The target, a bacterial cupin type-2 domain-containing protein, poses a problem of mixed chemistry. Its strands present methionine, leucine, valine and isoleucine side chains right beside histidines, glutamines and lysines. A binder has to cover the greasy surface without stripping water from polar groups and leaving them unpartnered.

The target sequence is: MALVHAQPLDVINVHPLAGKLHEVKTHSLLKTGNLQLMRLVLAAGQTVPEHHVPGEITIQCLEGEAVVTTPGREVLLRVGQLTALPPREPHGLEARTDASLLVTILLHA

The starting design, a 93-residue minibinder, is: SLSPDQNFDILFQLADDILDPKAAALAIEPLEEIKALGDEEVAQYFWFFAIFLSAINSKLPERRKIKPEGIQEAKSMRKMISQAIEVAKEIAN

The predicted pose of the binder on its target:
Amino acid sequence: MALVHAQPLDVINVHPLAGKLHEVKTHSLLKTGNLQLMRLVLAAGQTVPEHHVPGEITIQCLEGEAVVTTPGREVLLRVGQLTALPPREPHGLEARTDASLLVTILLHA
Amino acid sequence: SLSPDQNFDILFQLADDILDPKAAALAIEPLEEIKALGDEEVAQYFWFFAIFLSAINSKLPERRKIKPEGIQEAKSMRKMISQAIEVAKEIAN
């Protein structure tokens, strides 16, 4: 069953899922012509393989802890912390704990 | 047909159960629809595909894992999508 996605001006709740974290899967939140949001849900030890995207992205930790890995650097994100990546920056991700994150993608460089 | 975001939401719901023949069968159409996207639109979903691939590889036996190389080019992503479709068909059989 397809999820209902937000529209512009809808209020999107990104509070920690806490006890419901294991019940929710990664999903899209919003896509406009220039912007894409998703909630990423990872189990402890889960990795996302190295990739890059054409535009800038931000990765914000909503709960738990995760490491963003780039060539030559690792960035640990704890709750409330975020990092931004320039266009085409190769990166991977590893959840240190069960975690959820908000990923914001700018669709055009 | 569904938007690519909707198809990926379905795939994320199915990924942990990819070894279940019914879930594998249900993944085929969303994967085919994503594969059919043009290059520019596919590139918008490299993040989504990287997450999906990680999730299914964590469940698949080693010989069925799909190597995550080149998730930054549309052609490479489509090749991996084709591999995922074939694995899903084998499981659904």

The binder meets the target through its first and third helices and nearby loops. Each trial makes one or more substitutions in the running best, initially the starting design. Every structure and every effect on binding here is a computed estimate, untested by experiment. Residues belong to the binder unless identified as the target's.

Trial 1 changes two loop residues, aspartate 16 to lysine and glutamine 72 to phenylalanine. Asp16 forms a salt bridge with target Lys25, and Gln72 rests against target His52. For this variant, predicted binding deteriorates sharply. The model cannot place the binder reliably, so there are no new contacts to read. Turning a salt bridge into a pair of positive charges is a plausible cause, though Phe72 may share the blame.

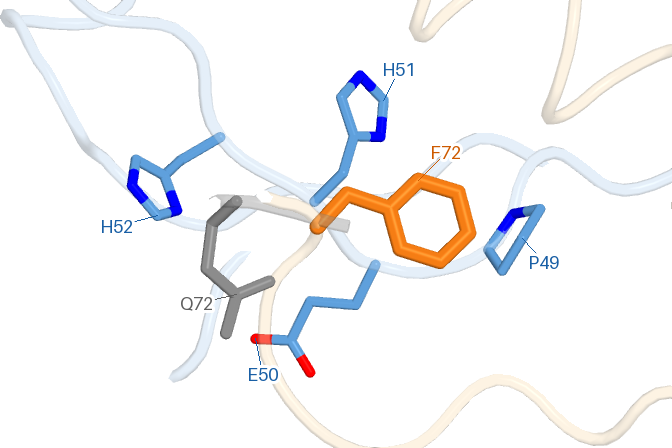
Glutamine 72 to phenylalanine near target His51 and His52, with the old side chain gray, the new one orange and target residues blue. These views use one predicted model apiece and draw its polar contacts as dashes; the text counts only contacts that most of the models share.

Trial 2 changes phenylalanine 48 to histidine and glutamine 72 to glycine. Phe48, in the third helix, lies against target Ser28, Gln36 and Met38, while Gln72 touches target His52. Benchmarked against the running best, the variant ranks far higher for predicted binding, and both substitutions are kept. His48 still touches target Met38 and hydrogen bonds to target Gln36, and the Gly72 backbone bonds to target His52. Either new bond could contribute.

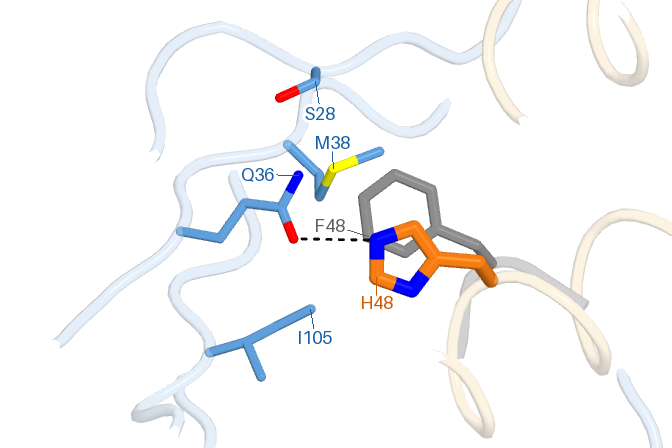
Phenylalanine 48 to histidine, beside target Ser28, Gln36 and Met38.

Trial 3 changes alanine 43 to glutamate and serine 54 to glycine, both in the third helix. Ala43 grazes target Pro54, while Ser54 touches target Val48 and hydrogen bonds to the target's Gln46 and Thr47 backbone. We'd expect binding to be weaker than the running best's. Glu43 settles against target Pro54, but Gly54 loses both bonds, and Gln44 loses one to target Lys31. These losses may outweigh the added packing.

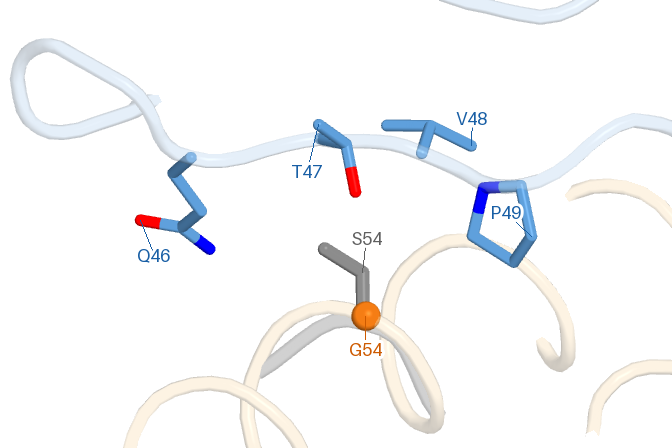
Serine 54 to glycine, beside target Gln46, Thr47 and Val48.

Trial 4 changes isoleucine 51 to glutamine, where the third helix meets target Thr26, Leu40 and Val48. Relative to the running best, modeled binding deteriorates greatly. Gln51 retains only the contact with target Leu40. An amide is costly to remove from water, and this largely nonpolar patch probably offers little in return.

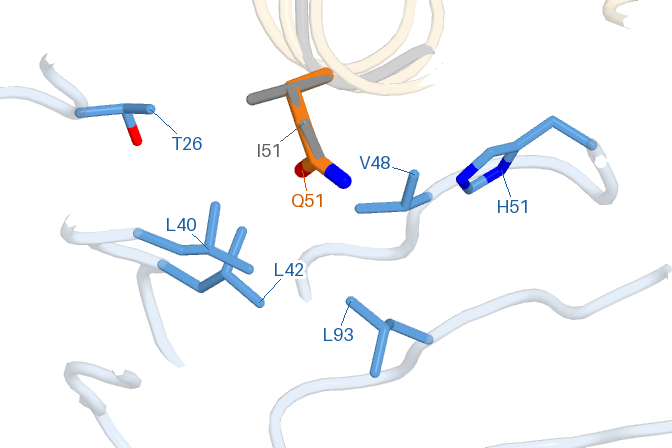
Isoleucine 51 to glutamine, among target Thr26, Leu40 and Val48.

Trial 5 changes glutamine 13 to aspartate, tryptophan 47 to leucine and glutamate 73 to aspartate. Gln13 touches target Lys25, and Glu73 has no steady partner. Trp47 spreads from the third helix across target Thr26, Met38, Leu40, His51, Ile57, Val103 and Ile105. After these substitutions, the binder is predicted to show about the same affinity, so the running best stands. Leu47 reaches only target Met38, His51 and Val103, and neither aspartate engages much. Tryptophan's bulk may be dispensable, although gains elsewhere, such as Phe12 meeting target Met38, could mask a cost.

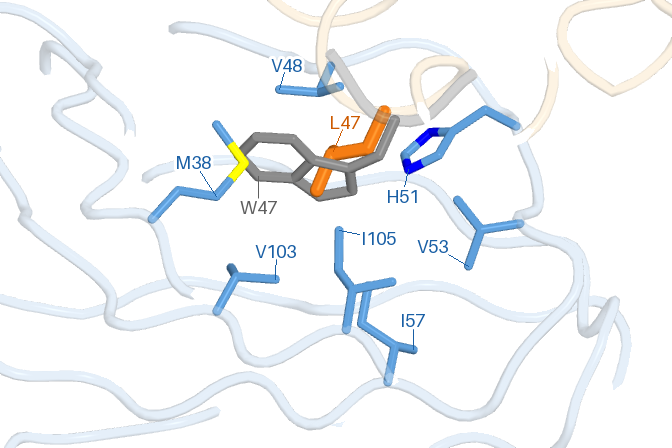
Tryptophan 47 to leucine, facing target Met38, His51, Ile57 and Val103.

Trial 6 returns histidine 48 to phenylalanine, replacing the ring that bonds to target Gln36 and touches target Met38. Introducing this substitution lowers predicted affinity. Phe48 covers target Ser28, Gln36 and Met38 but cannot hydrogen bond, and Asp5 also loses its bond to that glutamine. This single substitution shows that His48 earns some of the credit for trial 2, probably because a polar ring suits this partly polar spot.

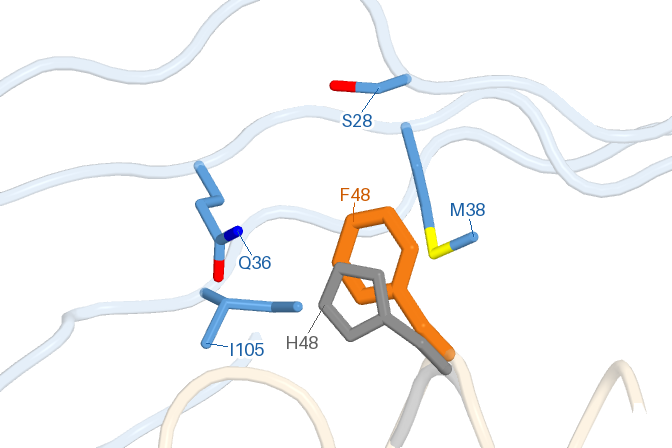
Histidine 48 to phenylalanine, beside target Ser28, Gln36 and Met38.

Trial 7 changes glutamine 6 to asparagine, phenylalanine 46 to alanine and tryptophan 47 to histidine. Gln6 touches target Ala2, Phe46 leans on target Val53, and Trp47 covers the broad patch around target His51. For this variant, predicted binding improves, and all three substitutions carry forward. Asn6 keeps its contact, while Ala46 hardly reaches the target. His47 hydrogen bonds to target His51 and still meets target Met38, Ile57, Val103 and Ile105. That blend of packing and polarity may explain the gain, but no substitution is isolated.

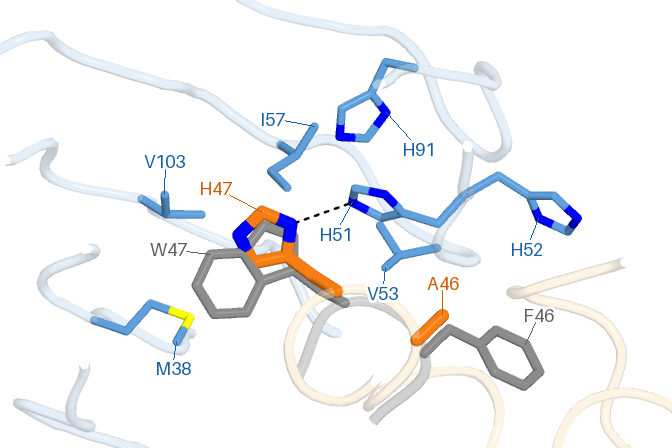
Tryptophan 47 to histidine and phenylalanine 46 to alanine, near target His51, Val53 and Ile57.

Trial 8 changes alanine 43 to glutamate alone, with Ala43 now resting on target Pro54. Benchmarked against the running best, the variant ranks about equally for predicted binding and is set aside. Glu43 keeps that contact and adds a salt bridge to target Arg88. Such bridges often barely repay the cost of shedding water, which may apply here.

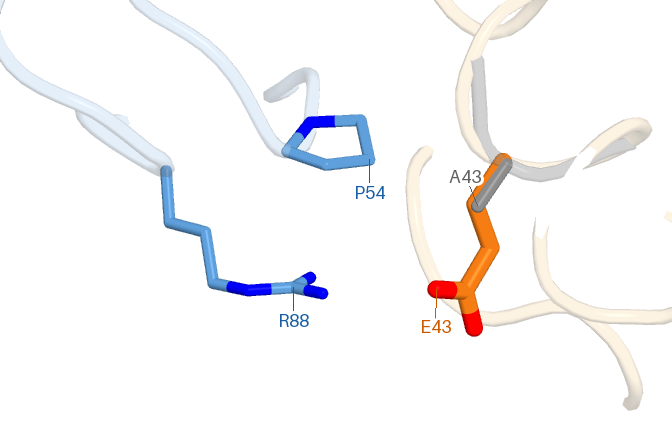
Alanine 43 to glutamate, with target Pro54 and Arg88.

Trial 9 changes aspartate 16 to tyrosine and alanine 50 to valine. Asp16 pairs with target Lys25, and Ala50, in the third helix, sits against target Pro49 and His51. We'd expect weaker binding than the running best's. Tyr16 lies along target Lys25 and bonds to target Gln46, while Val50 adds target Val48. The new contacts may not repay the lost salt bridge, or branched valine may sit poorly in the helix.

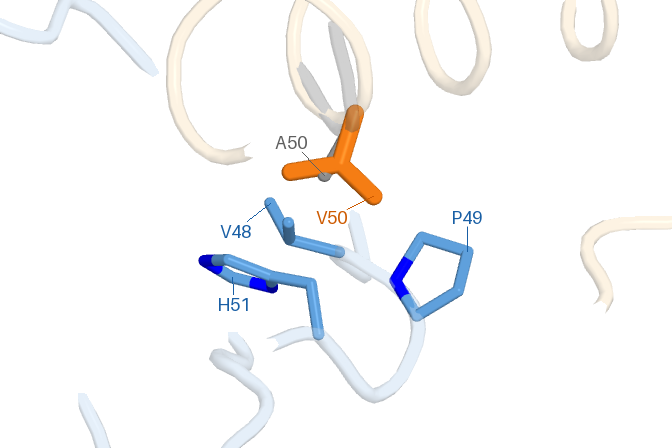
Alanine 50 to valine, against target Val48, Pro49 and His51.

Trial 10 changes asparagine 6 to serine and glutamate 73 to leucine. Asn6, in the first helix, touches target Ala2, and the loop residue Glu73 now hydrogen bonds to target His52. Relative to the running best, modeled binding is essentially unchanged, and neither substitution is kept. Ser6 only brushes the target, and Leu73 touches target His52 without bonding. Ile10 picks up target Ala2, perhaps offsetting these losses.

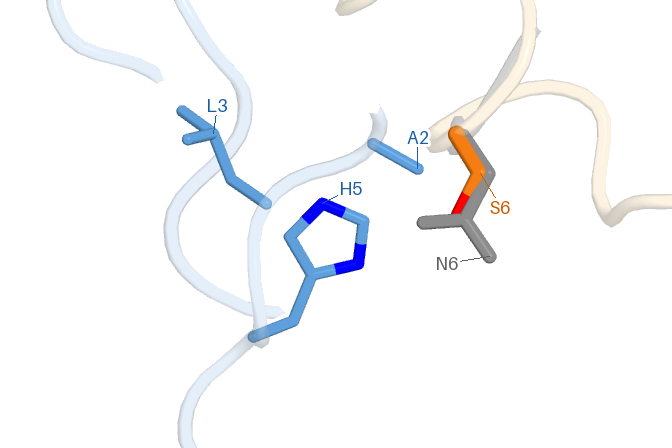
Asparagine 6 to serine, near target Ala2, Leu3 and His5.

Trial 11 changes asparagine 6 to histidine and alanine 46 to serine. Asn6 contacts target Ala2, and Ala46 skims target His51, His52 and Val53. After these substitutions, the binder should roughly match the running best in predicted affinity, and does not replace it. His6 shifts to target His5, and Ser46 bonds to the backbone of target His52. That bond may merely replace one to water.

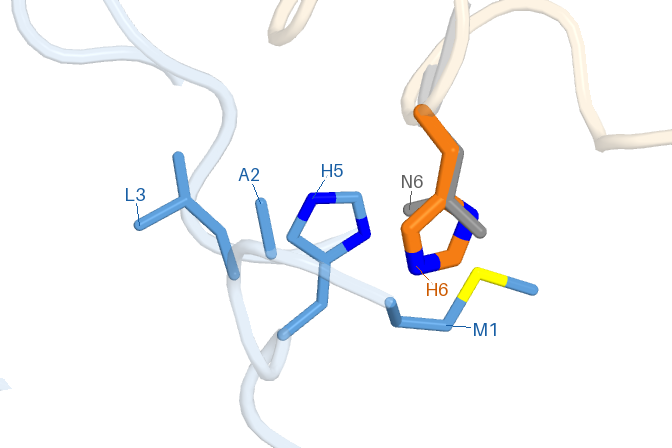
Asparagine 6 to histidine, near target Ala2 and His5.

Trial 12 changes tyrosine 45 to asparagine. From the third helix, Tyr45 hydrogen bonds to target Lys31 and Gln36. Introducing asparagine lowers predicted affinity. Asn45 makes no lasting contact with the target, so although it is polar, it is probably too short to reach those partners.

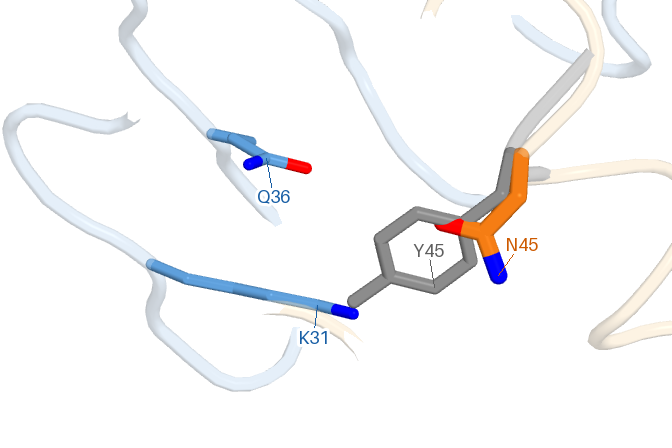
Tyrosine 45 to asparagine, with target Lys31 and Gln36.

Trial 13 changes phenylalanine 12 to serine, isoleucine 71 to leucine and glutamate 73 to serine. Phe12, in the first helix, covers target Thr26 and Met38. Ile71 touches target Pro49 and His51 and bonds backbone to backbone with target His52, which Glu73 also engages. For this variant, predicted binding deteriorates. Leu71 preserves isoleucine's contacts, but Ser12 trades its packing for a bond to the target's Thr26 backbone, and Ser73 nearly loses touch. The serines are therefore the likelier culprits.

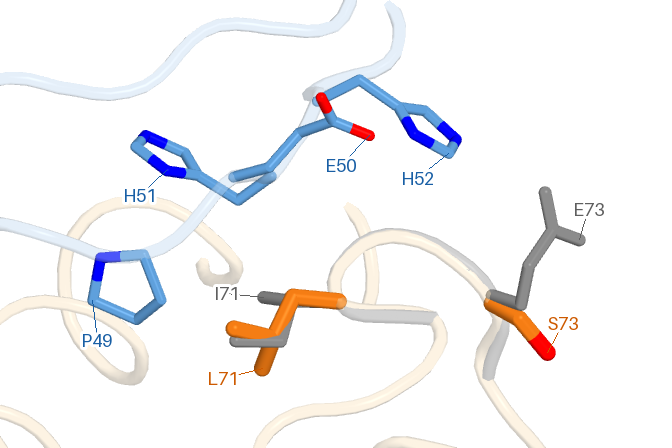
Isoleucine 71 to leucine and glutamate 73 to serine, along target Pro49 through His52.

Trial 14 changes isoleucine 51 to valine. Ile51 now contacts target Thr26, Met38, Leu40 and Val48. Benchmarked against the running best, the variant ranks about level for predicted binding and is not adopted. Val51 keeps all but target Met38. Read alongside the glutamine of trial 4, this suggests that nonpolar character matters more here than exact size.

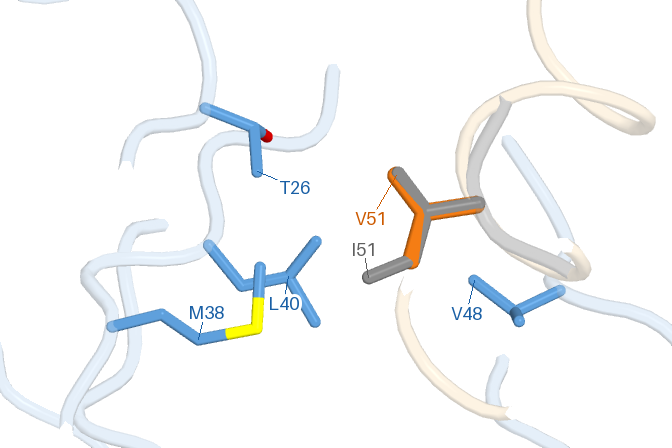
Isoleucine 51 to valine, among target Thr26, Met38, Leu40 and Val48.

Trial 15 changes tyrosine 45 to threonine, histidine 47 to leucine and alanine 50 to arginine. Tyr45 bonds to target Lys31 and Gln36, His47 bonds to target His51 amid nonpolar neighbors, and Ala50 touches target Pro49 and His51. We'd expect binding to be much weaker than the running best's. Thr45 disengages and Leu47 touches only target His51, though Arg50 adds a bond to the target's Glu50 backbone. Since leucine is tolerated in trial 5, the damage probably reflects the combination, including the loss of Tyr45.

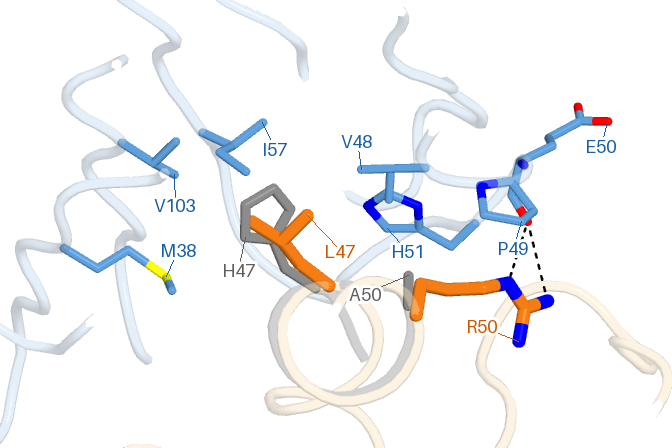
Histidine 47 to leucine and alanine 50 to arginine, near target Pro49, Glu50 and His51.

Trial 16 changes tyrosine 45 to lysine, again replacing the partner of target Lys31 and Gln36. Relative to the running best, modeled binding deteriorates. Lys45 makes neither hydrogen bond and brings positive charge close to target Lys31. Repulsion may contribute, but neutral asparagine also fares worse, so the lost bonds are the likelier common cause.

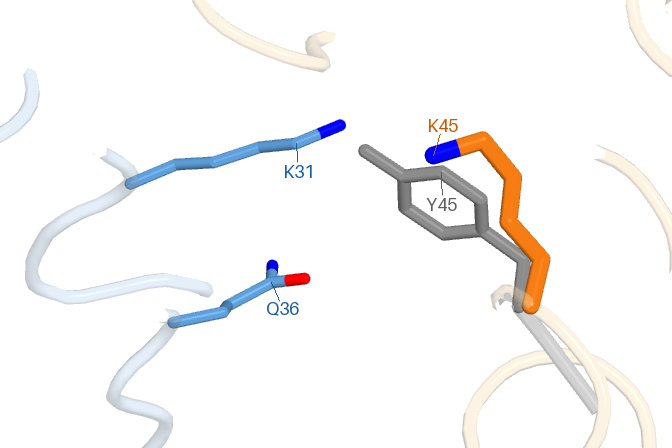
Tyrosine 45 to lysine, with target Lys31 and Gln36.

Trial 17 changes serine 54 to glycine alone. At this stage, Ser54 bonds only to the backbone of target Thr47. After this substitution, the binder is predicted to gain affinity and becomes the running best. Gly54 merely grazes target Thr47 and Pro49, so the contacts do not explain the gain. In trial 3, the same substitution comes with Glu43 and also costs a bond to target Gln46, which suggests that its effect depends on the surrounding design.

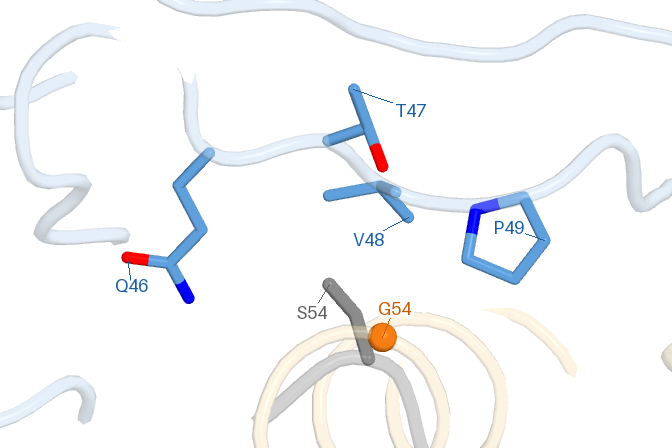
Serine 54 to glycine, beside target Gln46, Thr47 and Pro49.

Trial 18 changes asparagine 6 to tyrosine and histidine 47 to glutamine. Asn6 touches target Ala2, while His47 bonds to target His51 and contacts target Ile57, Val103 and Ile105. Introducing the pair leaves predicted affinity about the same, and the running best stands. Tyr6 adds a bond to the target's His5 backbone. Gln47 keeps histidine's contacts and also bonds to target His91, so an amide seems able to do the ring's job.

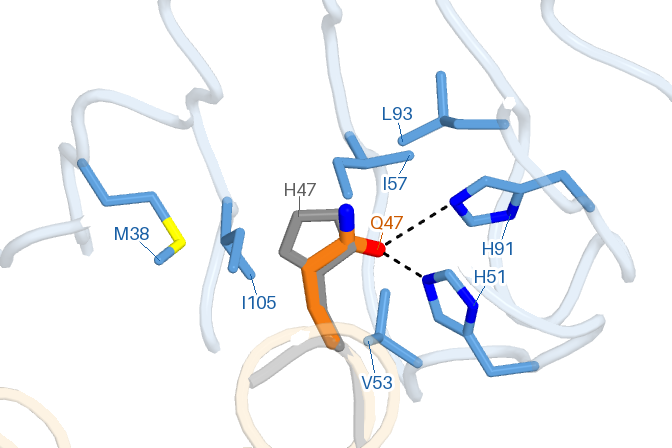
Histidine 47 to glutamine, among target His51, Ile57, His91 and Ile105.

Trial 19 changes aspartate 9 to tyrosine in the first helix. Asp9 hydrogen bonds to target His5 and Ser28 and touches target Leu3 and His27. For this variant, predicted binding stays much as it is, and the substitution is not kept. Tyr9 gives up the bonds but spreads over target Met1, Ala2, Leu3 and His27, apparently an even trade.

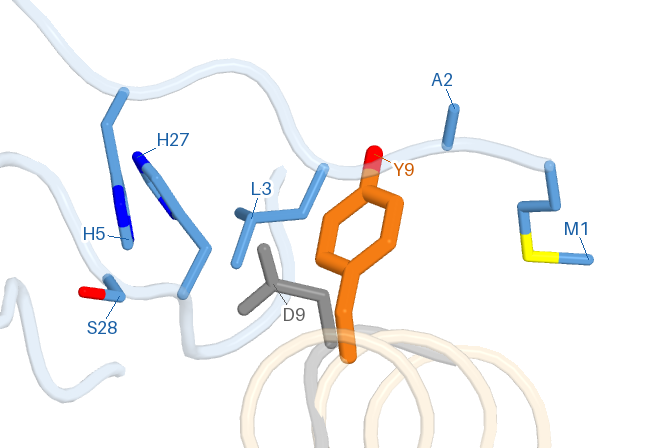
Aspartate 9 to tyrosine, near target Leu3, His5, His27 and Ser28.

The best design overall comes from trial 17 and ranks far above the start for predicted binding. It carries Asn6, Ala46, His47, His48, Gly54 and Gly72, and its interface is modeled with confidence.

Its sequence is: SLSPDNNFDILFQLADDILDPKAAALAIEPLEEIKALGDEEVAQYAHHFAIFLGAINSKLPERRKIKPEGIGEAKSMRKMISQAIEVAKEIAN

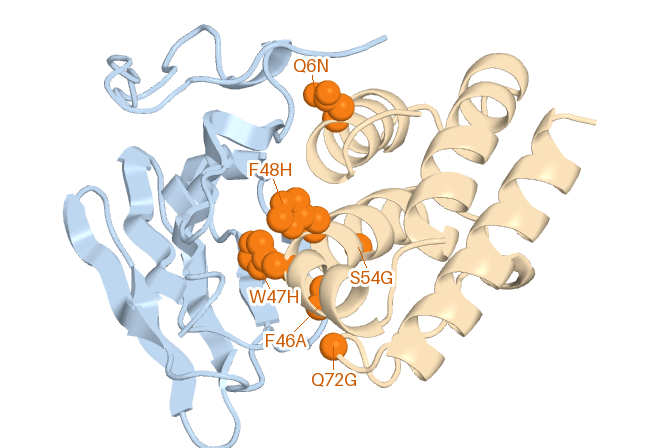
The final complex, with the target pale blue, the binder pale orange and side chains that differ from the start as orange spheres.

Against this target, the predictions favor a third helix that matches the surface patch by patch. Position 51 wants a nonpolar side chain, isoleucine or valine, against target Leu40 and Val48. Position 45 does best with tyrosine, which reaches target Lys31 and Gln36. Position 48 prefers histidine to phenylalanine, although the final model retains only its packing on target Met38. At position 47, histidine or glutamine can bond to target His51 while covering nearby nonpolar residues.

With less certainty, because the evidence comes from combined substitutions, the predictions favor keeping Phe12 over target Met38, Asp16 opposite target Lys25 and a small residue at position 50. Glycine suits position 54 in the final setting, and positions 6, 9 and 43 show some tolerance. The choices to avoid are a polar group at position 51, a short side chain at position 45, and positive charge facing the target's Lys25 or Lys31.